Mutating a minibinder against 3-dehydroquinate dehydratase

The target was 3-dehydroquinate dehydratase from Bacteroidota.

Target sequence: MNVFIINGVNLGQLGTREVDIYGHLSFDEYLRDLVNQYPDVNIDYLQEDDEGELAQAIAEARDYAGIILNPGAFTHTSVAVADAIRTTPCPVVEVHLSNIFGREPYRLRNMVSSYCIGSICGLGLDGYRLALEHILKKCSTR

Starting binder: MKRGEGLRFTEEDREKMREAMEKKGVYHVSFLLELPDGARIRILNSVQERDGKVVVNLNAFMRNPNEKILRELEEFVKELKEIVEE

Structure prediction before any mutation:
């Protein structure tokens, strides 16, 4: 079973020594631990800072049980990312490390969330594992 | 995240891949090559060690492939094989 984790802009620096808002693990360390926790799952990973290439990677994705997407700042600004989520045949679970609903009442055109099968916000890096658990449960039908 | 450099592993990539294969780790690396005529390929690659075995994942997405893109993919697979067999 294949799952695709995609991190958008400025997410390649998660967990650097200077910023520890995501616990004590870098994203690379977290990803290694996540892969080791799920030995029967093949996890592909992409960090992409360019809006067009992020959208293309989502739209091109094939044969994944799910995409776990943290779009970063593109959540509120990118029609291209939203359109890519509409185009991909893969179900998309959106992840945000912080609670974006607690601080942003006006709810801009969050077009990204509308096309995802669900969103996980405010649970830190554990949001990726929770998204993965949902995808696994969805694929486990008998 | 390797853009515009062709589909080649750096020495740093090779070292991290060796570490992953020897030490219950994983190393993910991705490549994007786009040619002036619009032919392009994206590769998602990982190597890991699991229960004493080497596990390699390779996923390639092509748009408008031509002979040059296909040859680049062939050379990539040859290089990957060499690294895994070291």
């Amino acid at each position: 079973m294949n799952v695709f984790i995609i991190n958008g802009v400025n997410l390649g620096q998660l967990g650097t020594r200077e910023v520890d808002i995501y616990g004590h693990l870098s994203f690379d360390e977290y990803l290694r631990d996540l892969v080791n926790q799920y030995p029967d799952v093949n996890i592909d990973y992409l960090q992409e800072d360019d809006e067009g290439e992020l959208a293309q990677a989502i739209a091109e994705a094939r044969d994944y049980a799910g995409i776990i997407l943290n779009p970063g700042a593109f959540t509120h600004t990118s029609v291209a990312v939203a359109d890519a989520i509409r185009t991909t045949p893969c179900p998309v679970v959106e992840v945000h490390l912080s609670n974006i609903f607690g601080r942003e009442p006006y709810r801009l055109r969050n077009m990204v969330s509308s096309y995802c099968i669900g969103s996980i916000c405010g649970l830190g890096l554990d949001g990726y594992r929770l998204a993965l658990e949902h995808i696994l449960k969805k694929c486990s039908t008998r | 995240m390797k853009r515009g450099e062709g589909l080649r592993f750096t020495e740093e990539d090779r070292e991290k891949m060796r570490e992953a294969m020897e030490k219950k780790g994983v190393y993910h690396v991705s490549f994007l090559l786009e040619l002036p005529d619009g032919a392009r390929i994206r590769i998602l690659n990982s190597v890991q060690e699991r229960d004493g075995k080497v596990v390699v994942n390779l996923n390639a997405f092509m748009r408008n492939p031509n002979e040059k893109i296909l040859r680049e993919l062939e050379e990539f697979v040859k290089e990957l094989k060499e690294i895994v067999e070291e």

Every structure and every verdict on binding below came from a computed prediction of the interface, not from a measurement.

The first step put R40H and L44W into the starting binder, the initial reference. Binding-wise, this variant was predicted to be severely impaired. Binder R40, on the second strand, had formed salt bridges with target E53 and E60 and a hydrogen bond with Q56, while binder L44 had rested against target F4 and D44. The variant could not be placed reliably, so either lost charge or added bulk might have been responsible.

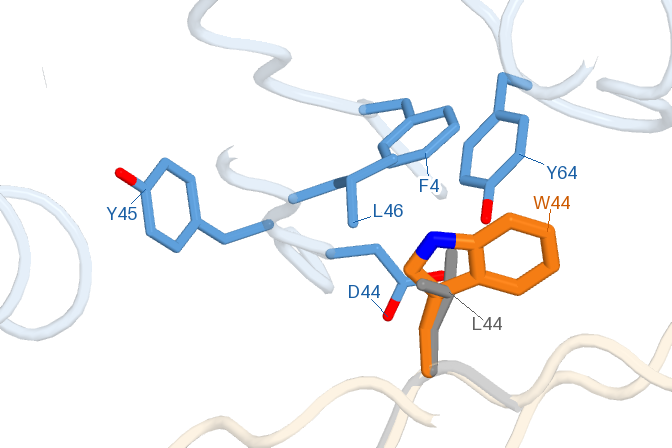
L44W overlaid on the earlier pose near target F4, D44 and L46, with the old side chain gray, the new one orange and target residues blue. Only one of the repeated predictions is pictured each time, with dashes for its possible hydrogen bonds; the text goes by what most predictions agree on, which may be fewer bonds.

R40L with R63W rendered the binder far less potent at binding the target in the prediction. Again no trustworthy pose emerged. Third-strand R63 had only grazed target Q56 and E60, which made the loss of R40's salt bridges the likelier cause, though both mutations removed a positive charge near an acidic helix.

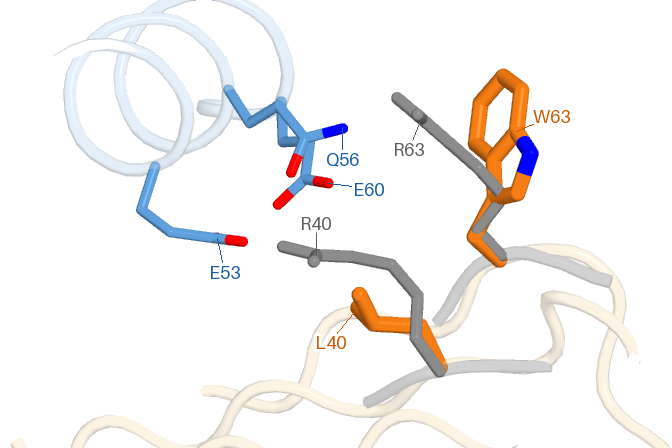
R40L and R63W overlaid on the earlier pose near target E53, Q56 and E60.

On the next prediction, V26P with R40W would have made binding much weaker. Binder V26, on the first strand, had packed against target R32 and V35. Proline can disrupt a strand and tryptophan cannot form salt bridges, but with no dependable pose I could not separate the two. The starting design remained the reference.

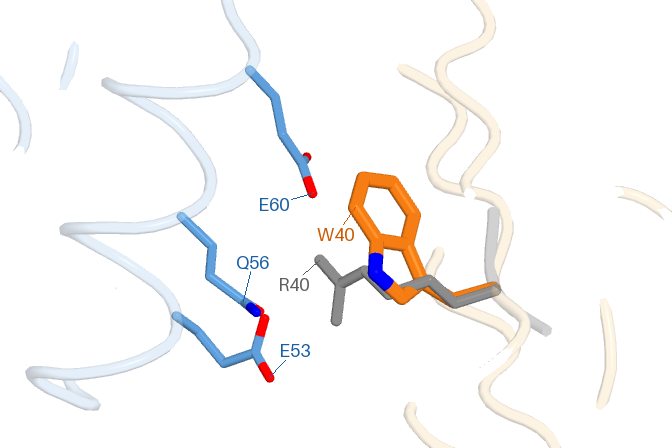
R40W overlaid on the earlier pose near target E53, Q56 and E60.

What happened to predicted binding with L32R and N59R was that it went up. On the first strand, L32 had merely packed against target E53, whereas arginine added salt bridges to E48 and E53. On the third, R59 kept the asparagine's hydrogen bond to target Y64, packed against that ring, paired with D44 and reached the backbone of R62. Both mutations put positive charge beside carboxylates, which plausibly explained the gain, and this became the reference.

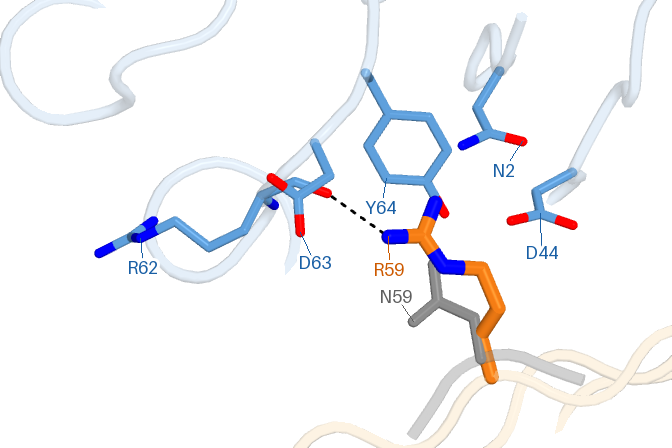
N59R with target D44, R62 and Y64.

The expected effect of R50E plus R59A on affinity was detrimental. Binder R50, on the second strand, had hydrogen-bonded to the backbone of target P39 and V41, and glutamate held no lasting contact. Alanine at 59 hardly reached target D44 or Y64. Either loss could have mattered.

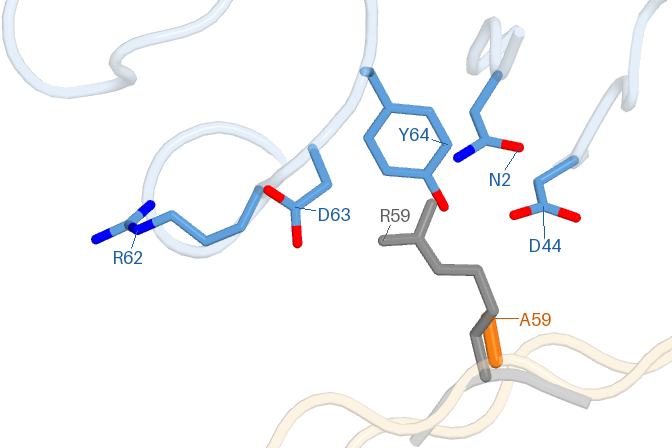
R59A with target D44, R62 and Y64.

In terms of binding, the L44H and Q48N variant came out impaired in the model. Histidine still lay against target F4 and D44, while the shorter second-strand N48 nearly lost touch with target V35. A polar ring may have suited the greasy F4 surface less well than leucine, though binder R42 also lost a salt bridge to target E48.

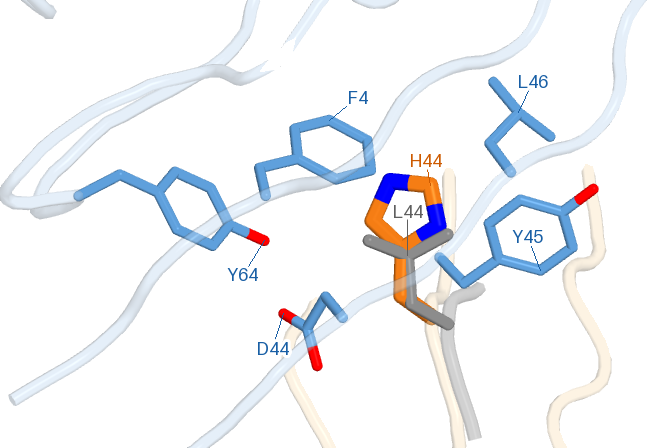
L44H with target F4, D44 and L46.

F61M with R63P left the binder about as potent at binding as before, by prediction. On the third strand, F61 had packed against target E60 and Y64, and methionine only brushed E60, while P63 now leaned on that glutamate. These contacts may have been dispensable, or the changes offset each other. Neither mutation was kept.

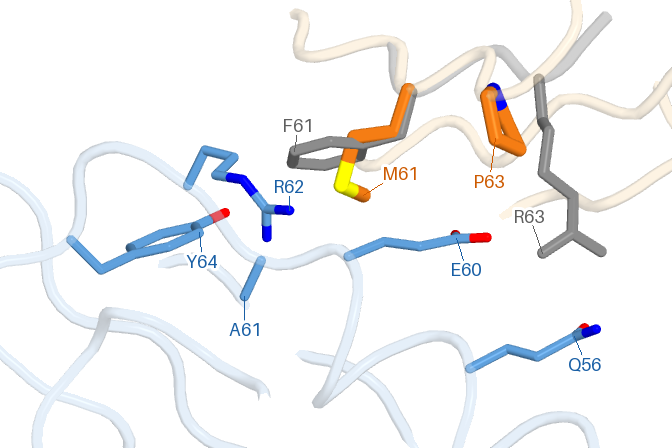
F61M and R63P with target Q56, E60 and Y64.

As modelled, R32L with R42Q would have made binding far weaker. Reverting binder position 32 removed its salt bridges to target E48 and E53. Second-strand R42 had paired with both of those and with E60, but glutamine sat against target L46 and Q47 instead, and the whole pose shifted. This suggested that the two arginines together held the binder on the acidic patch.

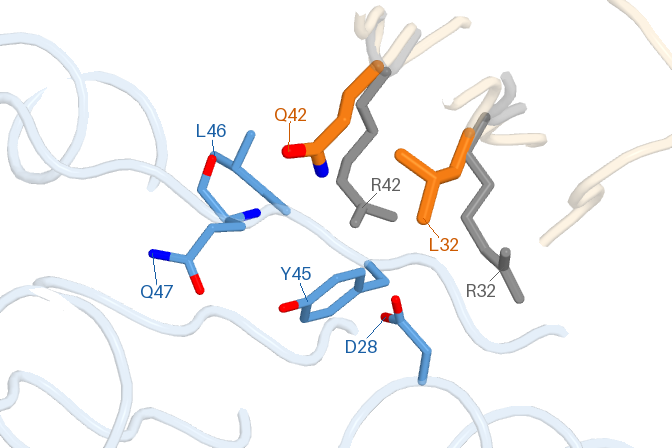
R42Q and R32L near target Y45, L46 and Q47, with the old binder overlaid on the new pose.

With M1G and R40E, predicted binding went down. The binder's first residue made only glancing contact in either form. Glutamate at 40 kept the hydrogen bond to target Q56 but lost the salt bridge to E53, and binder R32 let go of target E48. Placing an acid among acids was the probable problem.

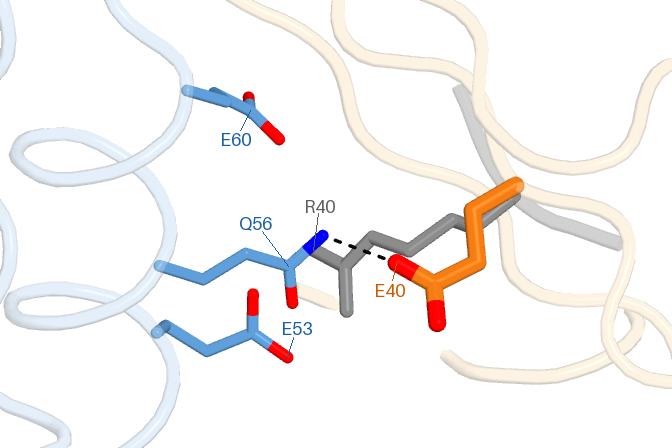
R40E with target E53, Q56 and E60.

For K2R with R59N, the computed effect on affinity was detrimental. Binder K2, in the N-terminal loop, had touched target D49, and arginine there found no steady partner. N59 hydrogen-bonded to target D44 and Y64 but gave up the salt bridge and ring packing. That supported a role for R59, without isolating it.

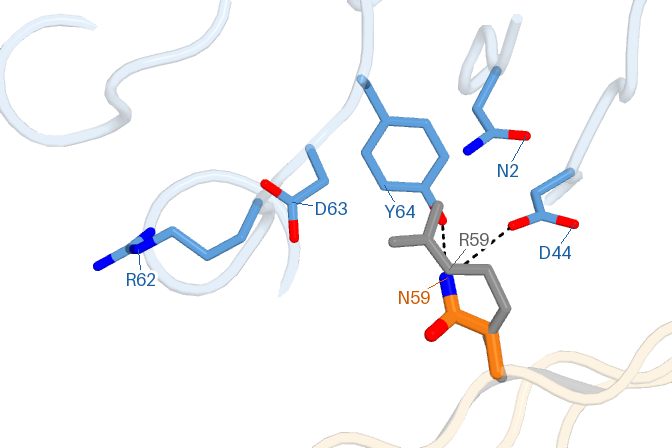
R59N with target D44, R62 and Y64.

Binding-wise, the H28Y and R59M variant was expected to be impaired. First-strand H28 had packed against target L31, D44 and Y45 and hydrogen-bonded to the I43 backbone. Tyrosine kept all of that and added packing on V35 and I43. Methionine at 59, however, scarcely met target D44 or Y64, so I suspected the missing arginine more.

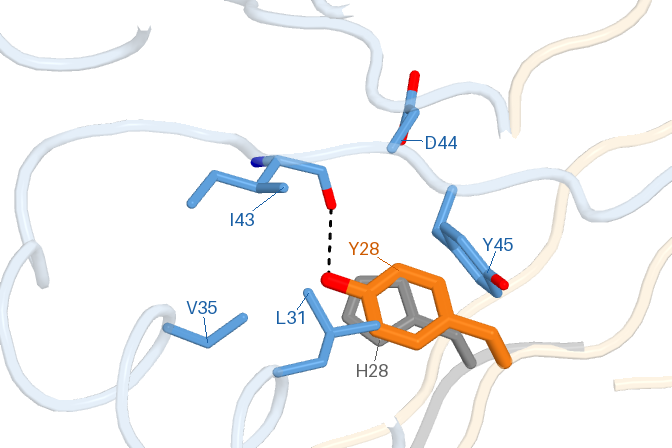
H28Y with target L31, V35, I43 and Y45.

H28I alone rendered the binder less potent at binding in the model. Isoleucine still touched target L31 and Y45 but lost D44 and the I43 backbone bond, and binder R42 lost two salt bridges. A branched side chain seemed a poor substitute for a flat ring here.

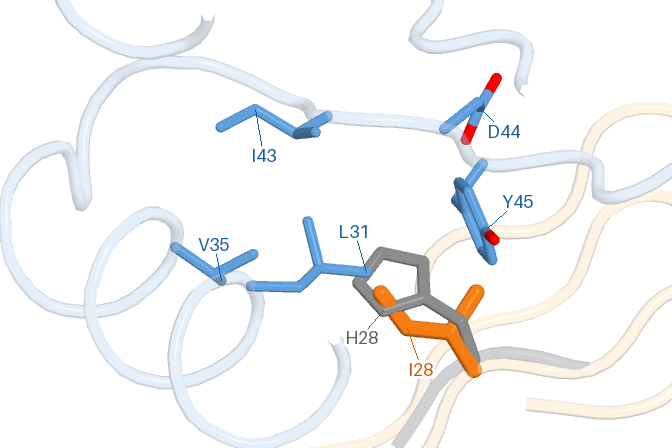
H28I with target L31, I43, D44 and Y45.

On this prediction, S46K with N57R would have made binding stronger. Second-strand S46 had barely reached target N42, while lysine hydrogen-bonded to it and to the I43 backbone. On the third strand, R57 kept the asparagine's bond to target N42 and added packing against it. Longer hydrogen-bond donors apparently spanned the gap better, and the pair joined the reference.

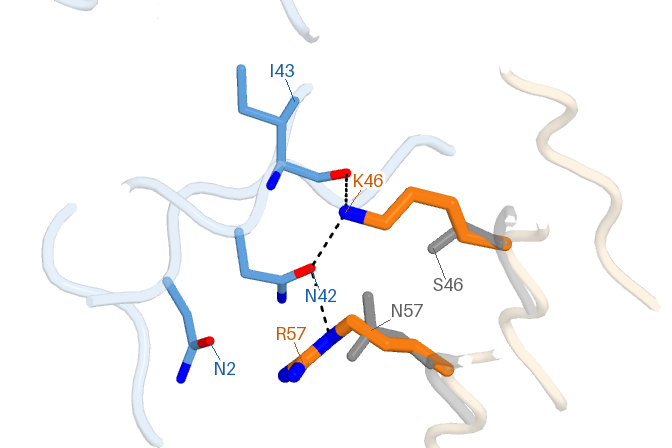
N57R and S46K with target N2, N42 and I43.

What modelled binding did with G25Y and R57Y was go down. Tyrosine at binder loop position 25 gained packing against target R32, but tyrosine at 57 lost the hydrogen bond to target N42 and only skimmed it. That loss may have outweighed the new contact, although replacing a loop glycine can carry its own cost.

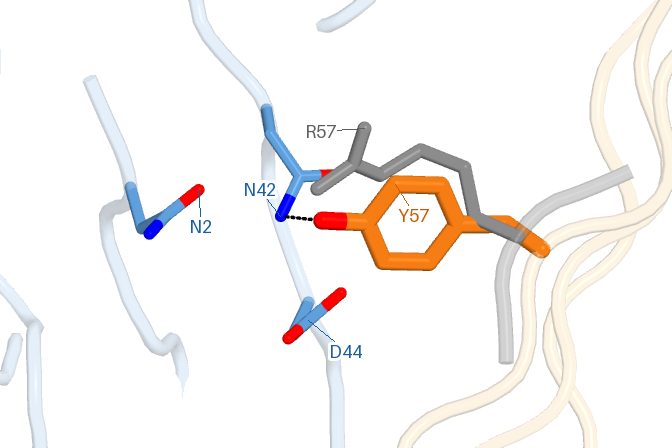
R57Y with target N2, N42 and D44.

No real effect on affinity was expected from H28F. Phenylalanine gave up the hydrogen bond to the target's I43 backbone but kept L31, D44 and Y45 and added V35. Set beside the isoleucine result, this suggested that ring packing could make up for the missing bond. The reference kept its histidine.

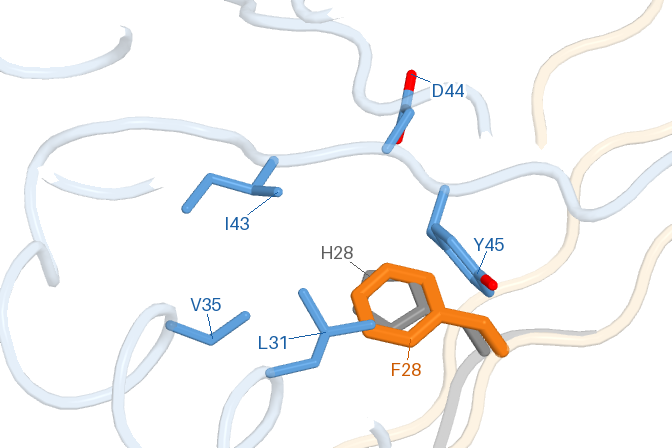
H28F with target L31, V35, D44 and Y45.

As for binding, the K23P variant was predicted to be improved, and it became the reference. Neither residue at this binder loop position made steady contact with the target. Binder R57 gained a hydrogen bond to target N2, but that had also appeared with H28F, without benefit. The contacts therefore did not explain the gain, and a stiffer loop was only a guess.

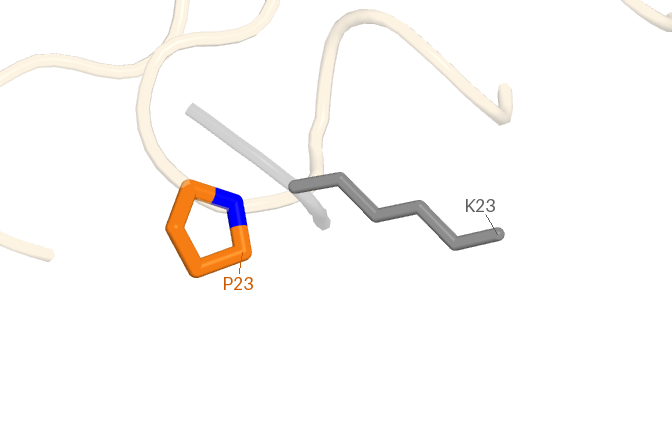
K23P, with no target residue close enough to be drawn.

R32K with L44A rendered the binder much less potent in predicted binding. Lysine kept the salt bridge to target E48 but not the one to E53, perhaps because it lacks arginine's broad charged head. Alanine at 44 lost leucine's packing on target F4 and L46 and hardly touched D44. Two parts of the interface thus thinned at once.

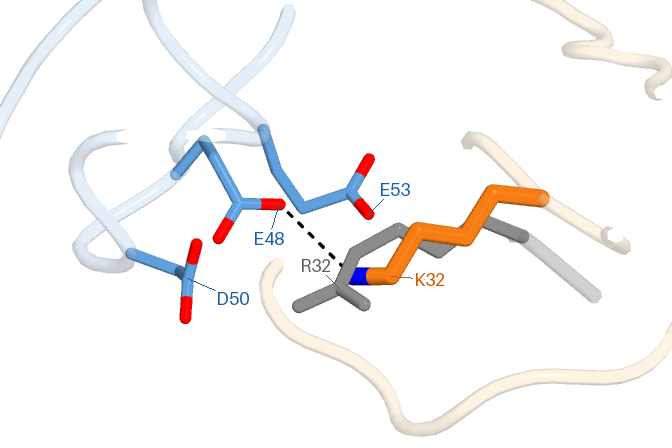
R32K with target E48, D50 and E53.

By the prediction, R42N alone would have made binding far weaker. Binder R42 had bridged target E48 and E53, hydrogen-bonded to the E53 backbone and packed against A57. Short, neutral asparagine retained only a faint touch on E53. This was direct evidence for the arginine, and it fitted the earlier glutamine result.

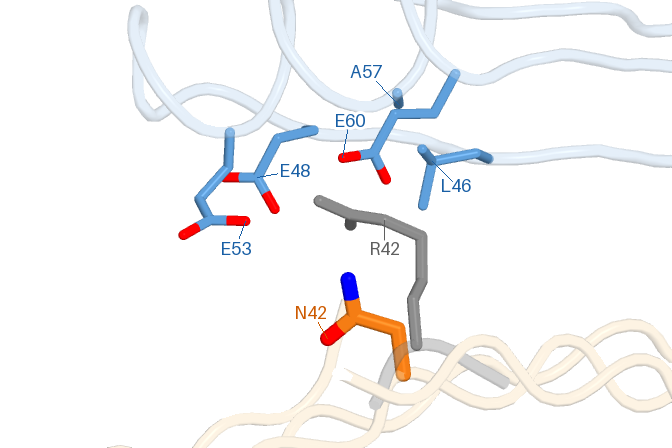
R42N with target E48, E53 and A57.

With L44N and R57L, computed binding dropped steeply. N44 stayed against target F4 and D44 and gained a hydrogen bond to Y64, but lost L46. L57 still packed on target N42 but could not hydrogen-bond to it or to N2. A polar group now faced a greasy spot and a greasy group a polar one, and either mismatch could have hurt.

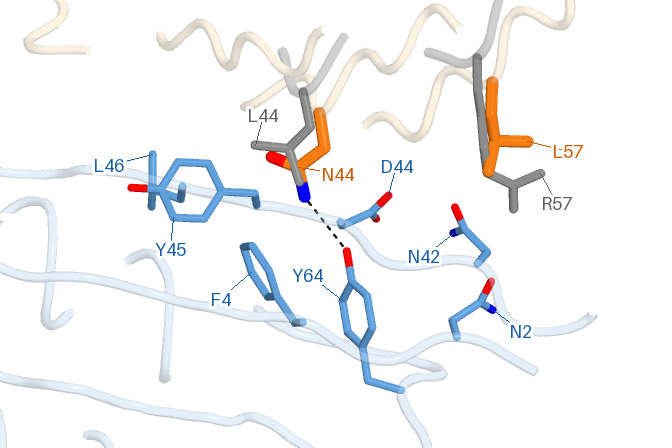
L44N and R57L with target N2, F4, N42 and L46.

The best design overall was the reference carrying K23P, L32R, S46K, N57R and N59R. It was predicted to bind far better than the start, with a confidently modelled interface.

Final binder: MKRGEGLRFTEEDREKMREAMEPKGVYHVSFRLELPDGARIRILNKVQERDGKVVVRLRAFMRNPNEKILRELEEFVKELKEIVEE

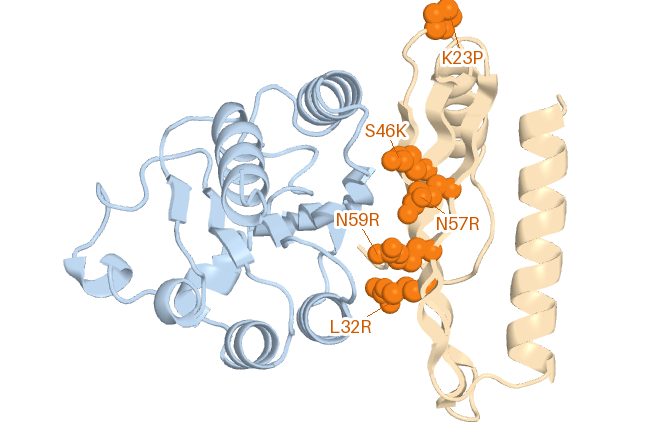
The final complex, with the target pale blue, the binder pale orange and side chains that differ from the start as orange spheres.

Against this target, the predictions favored long, positively charged side chains facing the acidic surface. That meant arginines at binder positions 32 and 42 for target E48 and E53, at 40 for E53 and Q56, and at 59 for D44 and Y64. Only R42 was tested alone, so the case for the others rested on paired mutations.

They also favored leucine at binder 44 against target F4 and L46, a flat ring such as histidine or phenylalanine at 28 against target L31 and Y45, and long hydrogen-bond donors at 46 and 57 near target N42. Proline at binder 23 helped without touching the target. The changes to avoid, on these predictions, were shortening, neutralizing or reversing the charge of the interface arginines, putting isoleucine at 28, and making 44 polar, tiny or very bulky.